Improving a nanobody against cytochrome C2

The target is cytochrome C2 from Alphaproteobacteria: MAIDRLDAGNKIFSLGVRYNGVVTTAGIVAEDLKADARGQATQILKTIDKVLSHFGTSKGRLLTASLWVSDIRHRAGVNEAWLEWVDQAALPTRATVEAKLADPAMLVEIQVSAAV

The starting nanobody, numbered sequentially along its chain: QVQLVETGGGLVQAGGSLRLSCATSGFVLELFSAGWYRQAPGKERELVASIRRDGSTKYADSVKGRFTISRDNAKNTISLEMNSLKPDDTAVYYCNINFAGYGPPDNWGQGTQVTVSS

Structure prediction before any mutation:
């Protein structure tokens, strides 16, 4: 089976990978880091939509979601964006944990997988 | 793989204008922010202008009001309109992309030379 990769434009990782009917995204962070946790999550989820769409799938086929927040108190704002975005008929498994992210201004990072 | 090809440079007199173009391939441009950079001889490459996925822009103080960055995701191009050119703008100009927090990759193209005569 072929492995399809969406290039992230660097030598470190792929933005998304499709193999054997499953797409996995990179960990996605917001572009505008001045936004609050809700705003950063909104940007991330829009990017996830585009990555999934590139591979011919959508949030209606999510399998898993991993969320890293810089402070667990950000989870409420992230959940506001999530609840506006997620397909209630297709809830993925989800884990949310606190972690130091690559930049102090990054409040949340999200990685998902989806069936194709 | 990411490919970036810069064109539109040349020799121009001070006060003149040029339009640079960056043809992109090997990735989905709309998923990235983009920027124009320049490198004068003996100096480090510096960011001149950037444009986010939503179209918002930022400029180095030295070019504000004179340069305009734009993107056309359907045509996979990034452009830099340069007006009121000064000799200090003389450099090789490069485009590159950026994915949030990772900076531009180390796969620069050949660039396009801009030379502004006094």
């Amino acid at each position: 089976m072929a492995i399809d990769r969406l290039d992230a434009g660097n030598k470190i990782f792929s933005l998304g990978v499709r193999y054997n009917g499953v797409v996995t995204t990179a960990g996605i962070v917001a572009e505008d880091l001045k936004a609050d946790a809700r705003g950063q999550a909104t940007q991330i989820l829009k990017t996830i939509d585009k990555v999934l769409s590139h591979f011919g799938t959508s949030k209606g086929r999510l399998l898993t979601a991993s969320l890293w927040v810089s402070d667990i108190r950000h989870r409420a704002g992230v959940n506001e964006a999530w609840l506006e975005w997620v397909d209630q008929a297709a809830l993925p498994t989800r884990a949310t944990v606190e972690a130091k992210l690559a930049d102090p201004a990054m409040l949340v990072e999200i990685q998902v997988s989806a069936a194709v | 793989q990411v490919q970036l090809v810069e064109t539109g440079g040349g020799l121009v007199q001070a006060g003149g204008s040029l339009r640079l173009s960056c043809a992109t391939s090997g990735f989905v441009l709309e998923l990235f922010s983009a920027g124009w950079y320049r490198q004068a001889p003996g100096k480090e490459r510096e960011l001149v202008a950037s444009i986010r996925r939503d179209g918002s822009t930022k400029y180095a103080d030295s070019v504000k009001g004179r340069f305009t960055i734009s993107r056309d995701n359907a045509k996979n191009t990034i452009s830099l309109e340069m007006n009121s050119l000064k000799p200090d703008d003389t450099a090789v100009y490069y485009c590159n992309i950026n994915f949030a927090g990772y900076g531009p990759p180390d796969n620069w193209g050949q660039g396009t030379q801009v030379t502004v005569s006094s």

All structures and binding effects here are computed estimates, untested by experiment.

The first round swaps S to A at position 33 in CDR1 and F to N at position 99 in CDR3. Against the target, this variant is predicted to perform worse than the starting design, which remains the current lead. F99 rests against target F13 and L15, a greasy patch that probably suits polar asparagine poorly. The variant has no reliable modeled placement, so its contacts are unknown.

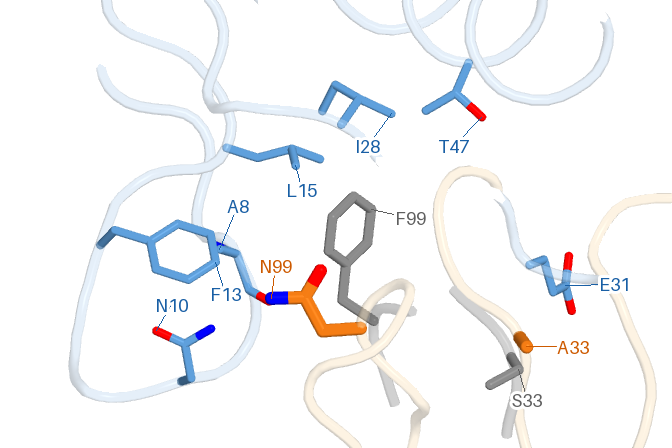
Positions 99 (F to N) and 33 (S to A) near target F13, L15 and E31, with old side chains gray, new ones orange and target residues blue. Each close-up shows one of several predicted models, with close polar atoms joined by dashes; only those that persist from model to model count as bonds in the text.

Next come G to N at position 26, S to E at 33, R to Y at 52 and F to W at 99. Together they seem to hurt predicted binding, and the placement is again uncertain. Possible causes include losing R52's salt bridge to target D32 and putting an acid beside target E31.

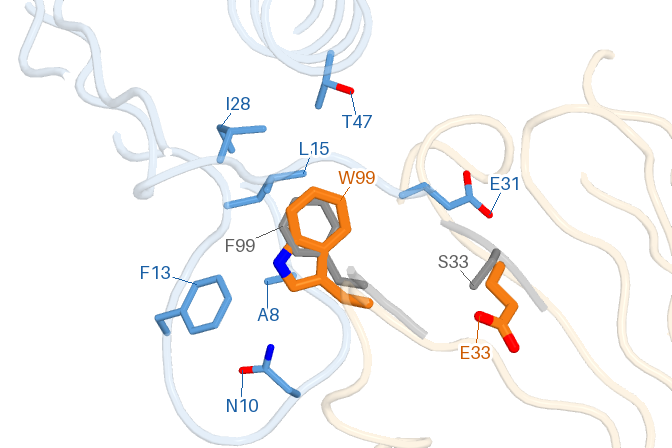
Positions 99 (F to W) and 33 (S to E) near target F13, L15 and E31.

With F to V at position 99 alone, the binder is predicted to grip about as tightly as the current lead, which stays. The smaller valine loses target L15 and only grazes F13, while binder S33 gains a backbone hydrogen bond with target E31, perhaps compensating.

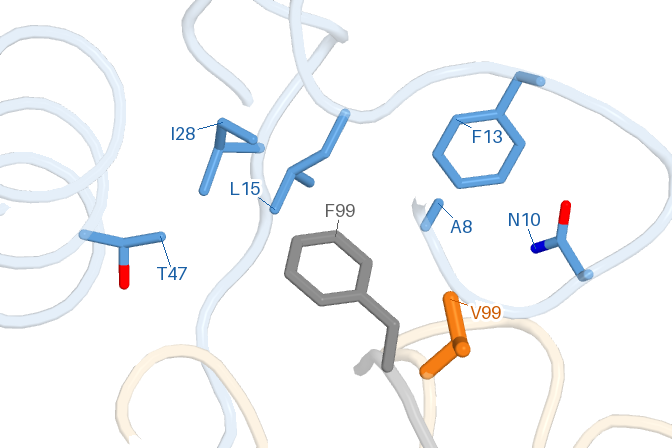
F to V at position 99, near target F13 and L15.

The variant with R to K at position 52, in CDR2, performs on par with the current lead in the model and is not kept. Lysine still touches target E31, but the salt bridges from this position to target D32 and from binder R53 to E31 disappear. Neither appears essential.

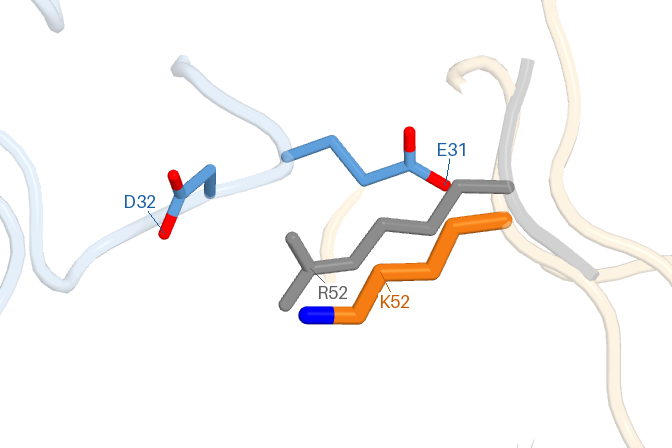
R to K at position 52, near target E31 and D32.

Swapping E to D at position 30 looks neutral for predicted binding, so E30 stays. The shorter acid preserves the salt bridge to target K50, suggesting that either length serves.

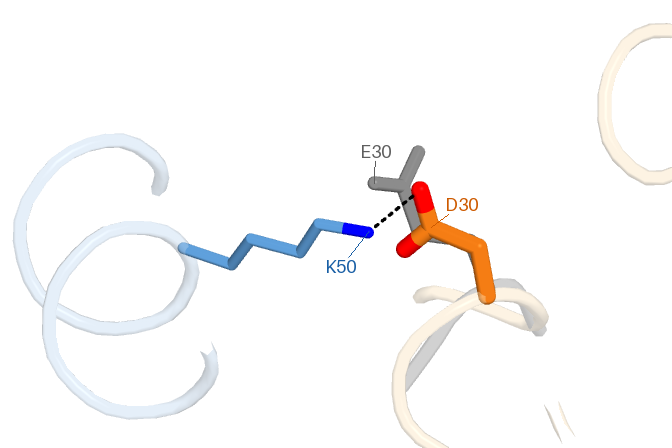
E to D at position 30, beside target K50.

With V to I at position 28 and D to A at 106, the binder is expected to grip more tightly, and it becomes the current lead. Binder I28 offers a larger hydrophobic side chain to the same target residues, L6 and H54. Binder A106 settles against target K11, which the aspartate only brushed. Either swap could explain the gain, which comes despite R52 losing its salt bridge.

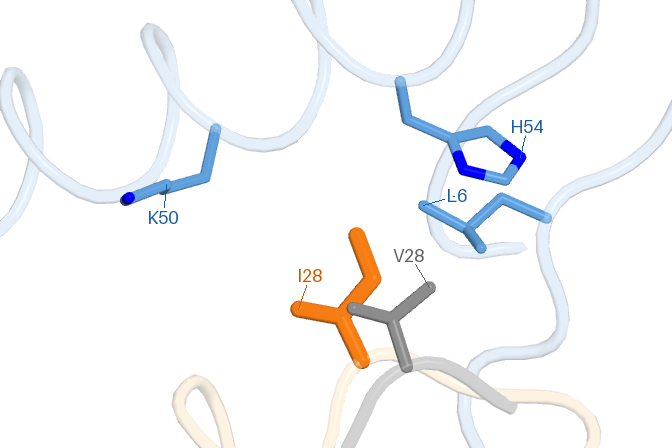
V to I at position 28, near target L6, K50 and H54.

A variant with S to A at position 33 and F to E at 99 is predicted to perform worse than the current lead. The model cannot place it reliably. A charge facing the target's hydrophobic F13 and L15 is a plausible cost.

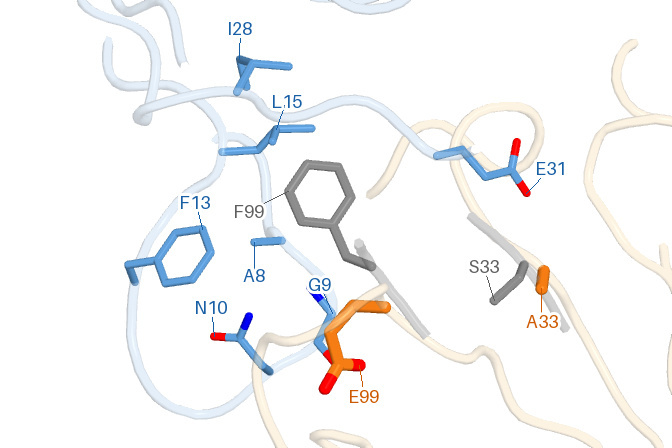
Positions 99 (F to E) and 33 (S to A) near target F13, L15 and E31.

The pairing of D to S at position 54 and G to I at 103 seems to help predicted binding, and both carry forward. Position 54 grazes target E31 before and after, though serine may relieve repulsion between acids. Isoleucine lies against target N10, I12 and F13, where glycine made no lasting contact. Binder Y102 shifts from F13 to target A102 and M106, and binder F99 reaches target I28, broadening the hydrophobic interface.

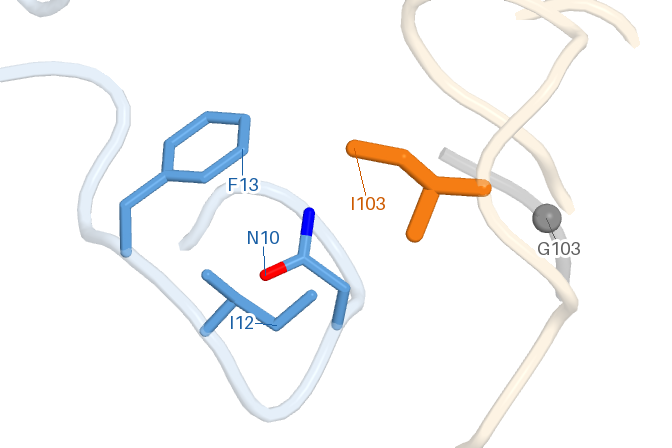
G to I at position 103, near target N10, I12 and F13.

With K to N at position 58, F to E at 99, Y to G at 102 and A to G at 106, the predicted grip loosens. Positions 99 and 102 lose their hydrophobic contacts, and 58 stays clear of the target. Binder G106 makes a backbone hydrogen bond with target G9 but gives up N10 and K11. The lost side-chain contacts probably dominate.

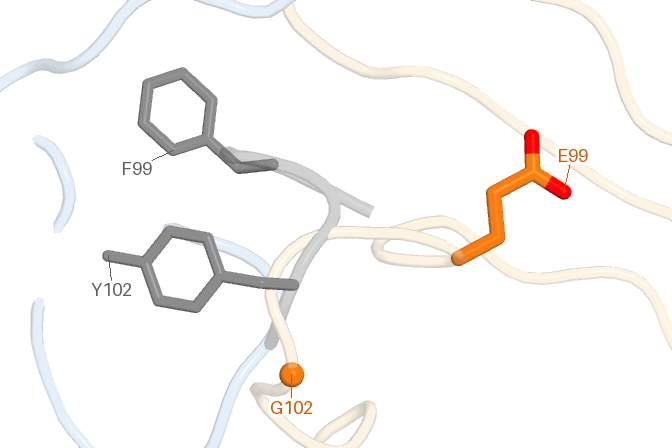
Positions 99 (F to E) and 102 (Y to G), with the old binder laid onto the new pose.

The variant with I to G at position 103 and A to E at 106 falls behind the current lead in the model. Glutamate forms a salt bridge with target K11, but glycine abandons target N10, I12 and F13, and binder Y102 slips back to F13. The charge pair apparently cannot make up for the lost packing.

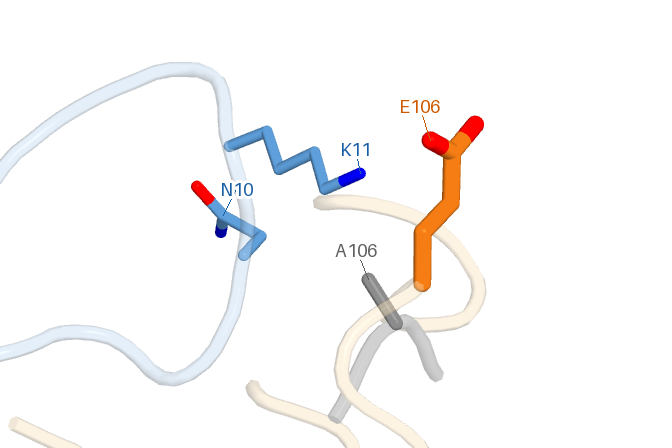
A to E at position 106, near target N10 and K11.

Combining S to N at position 54 with F to V at 99 appears to weaken predicted binding. Position 54 still only skims target E31. Valine touches target A8 in place of F13, L15, I28 and T47. The same swap was neutral earlier, so the ring may matter more now that it reaches further, although N54 could contribute.

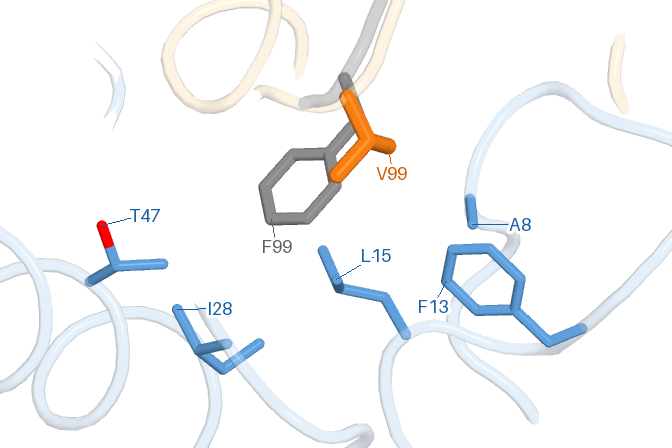
F to V at position 99, near target A8, F13, L15, I28 and T47.

With L to R at position 31, S to L at 33, R to Y at 53 and S to M at 54, the binder is predicted to grip far less tightly. No dependable placement emerges. Arginine replaces a leucine lying against target T47 and the positive K50, while tyrosine may forfeit R53's hydrogen bonds to target T47 and E31. Either could be costly.

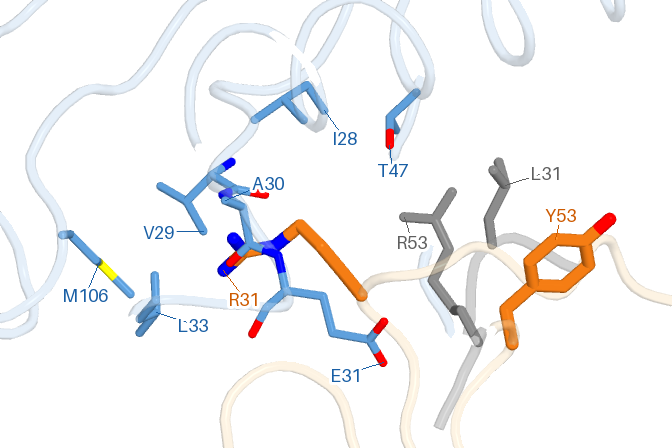
Positions 31 (L to R) and 53 (R to Y) near target E31 and T47, with the variant laid onto the earlier design's pose.

The variant with G to F at position 101 is predicted to outperform the current lead and replaces it. Glycine made no sustained contact, whereas the ring meets target L33, D103 and M106. This swap comes alone, so it earns the credit, probably by covering more hydrophobic surface.

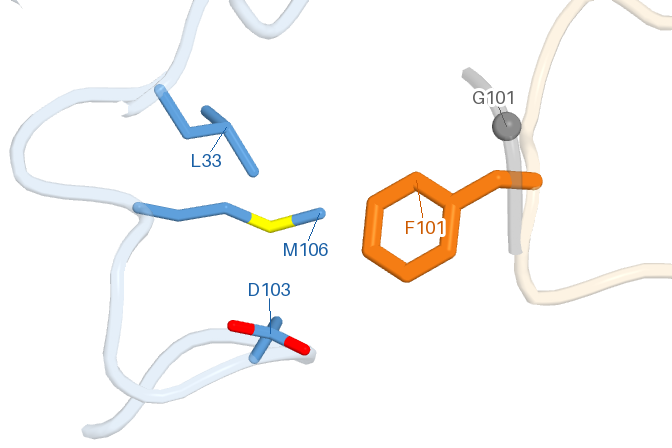
G to F at position 101, near target L33, D103 and M106.

Swapping L to F at position 31 and I to P at 103 seems to hurt predicted binding badly and leaves the placement unresolved. A ring may crowd target T47 and K50, while proline may distort CDR3 and lose isoleucine's contacts.

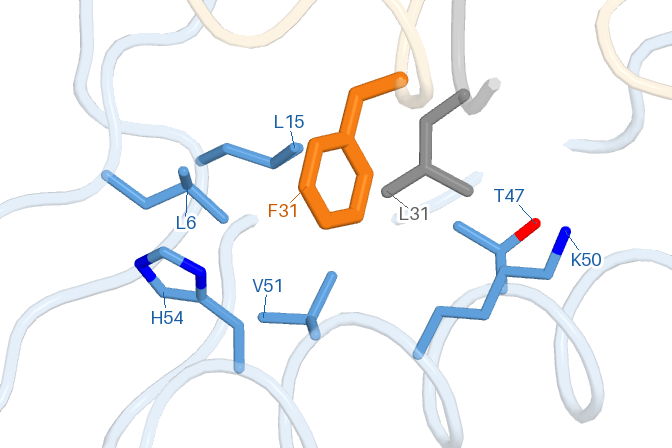
L to F at position 31, near target T47, K50 and V51.

With F to L at position 27, L to F at 31, F to W at 32 and F to L at 101, the expected grip is far weaker. There is no trustworthy structure to explain why. Larger rings might not fit by target T47, K50 and A8, and L101 removes a useful ring.

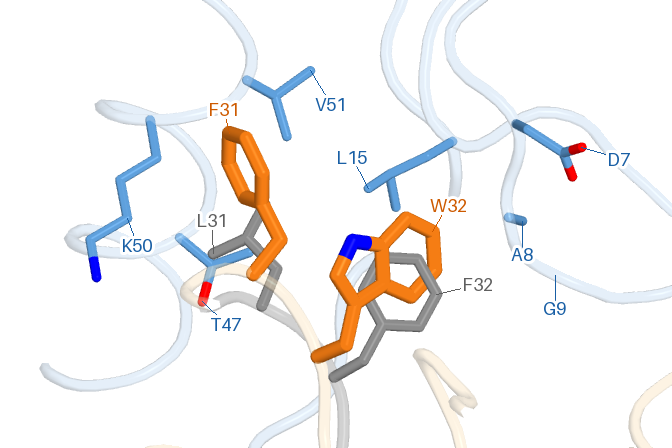
Positions 31 (L to F) and 32 (F to W) near target A8, T47 and K50.

A variant with F to Y at position 27, L to F at 29, S to A at 33 and A to Y at 100 performs better in the model and becomes the current lead. Where alanine only brushed target F13, binder Y100 rests against F13 and V29 and hydrogen bonds to the backbone of target G27 and V29. Binder Y27 sits closer against target D7, while F29 and A33 make no lasting contact. Y100 is the likeliest contributor, though it is not tested alone.

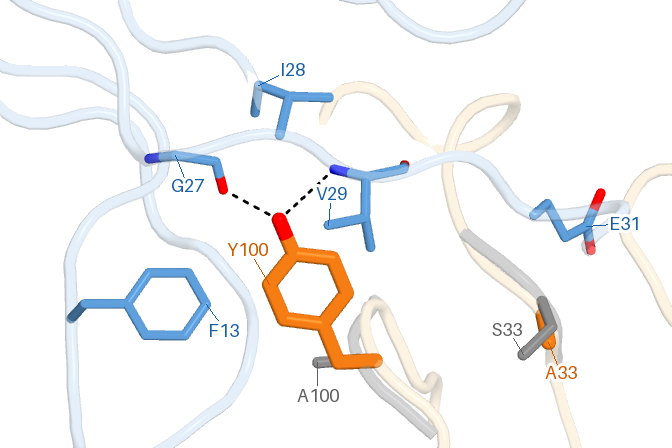
Positions 100 (A to Y) and 33 (S to A) near target F13, G27, V29 and E31.

Swapping Y to F at position 27 and Y to G at 102 seems to reduce predicted binding, so both tyrosines stay. Binder F27 only grazes target D7, G102 loses target A102 and M106, and binder A106 loses target K11. Removing a whole ring is plausibly the greater cost.

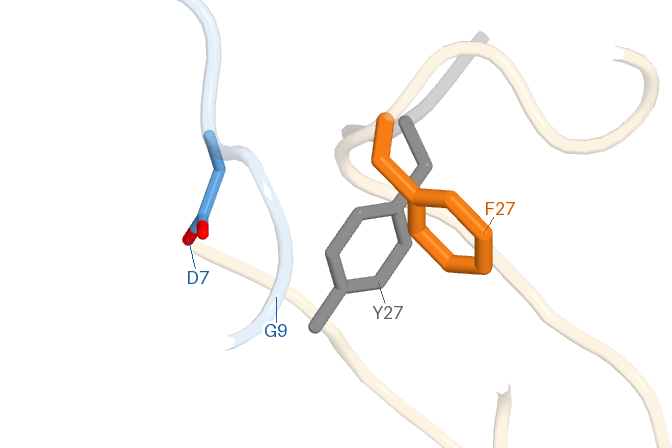
Y to F at position 27, near target D7 and G9.

The best design overall is predicted to bind far better than the start, with moderate confidence in its interface: QVQLVETGGGLVQAGGSLRLSCATSGYIFELFAAGWYRQAPGKERELVASIRRSGSTKYADSVKGRFTISRDNAKNTISLEMNSLKPDDTAVYYCNINFYFYIPPANWGQGTQVTVSS

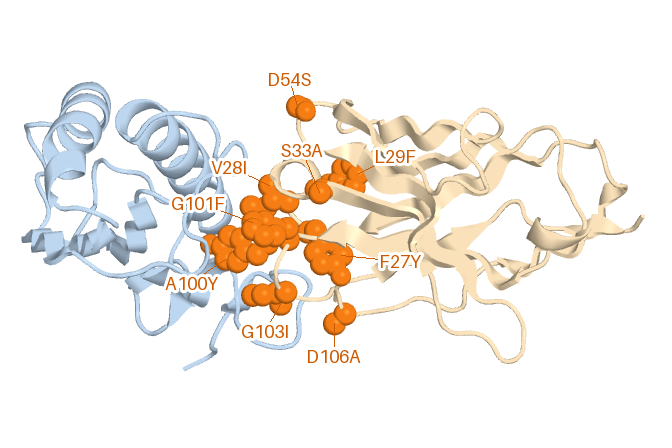
The final complex, with the target pale blue, the binder pale orange and side chains changed from the start as orange spheres.

For this target, the predictions favor a CDR3 rich in large hydrophobic side chains. Binder F99 and I103 cover the patch around target F13, F101 and Y102 extend toward target M106, and Y100 combines ring contact with hydrogen bonds to the target backbone. Small A106 fits against target N10 and K11. Among these, only the gain from F101 is isolated.

Elsewhere on the binder, the favored design has Y27 by target D7, aliphatic side chains at 28 and 31 against the target's helix, F32 by target A8, an acid at 30 for target K50, and R53 hydrogen bonding with target E31. The salt bridge from position 52 appears dispensable.

The predictions argue against polar or charged residues at binder position 99, bulkier ones at 31, glycine at 102, and glycine or proline at 103, although each was tried only alongside other swaps.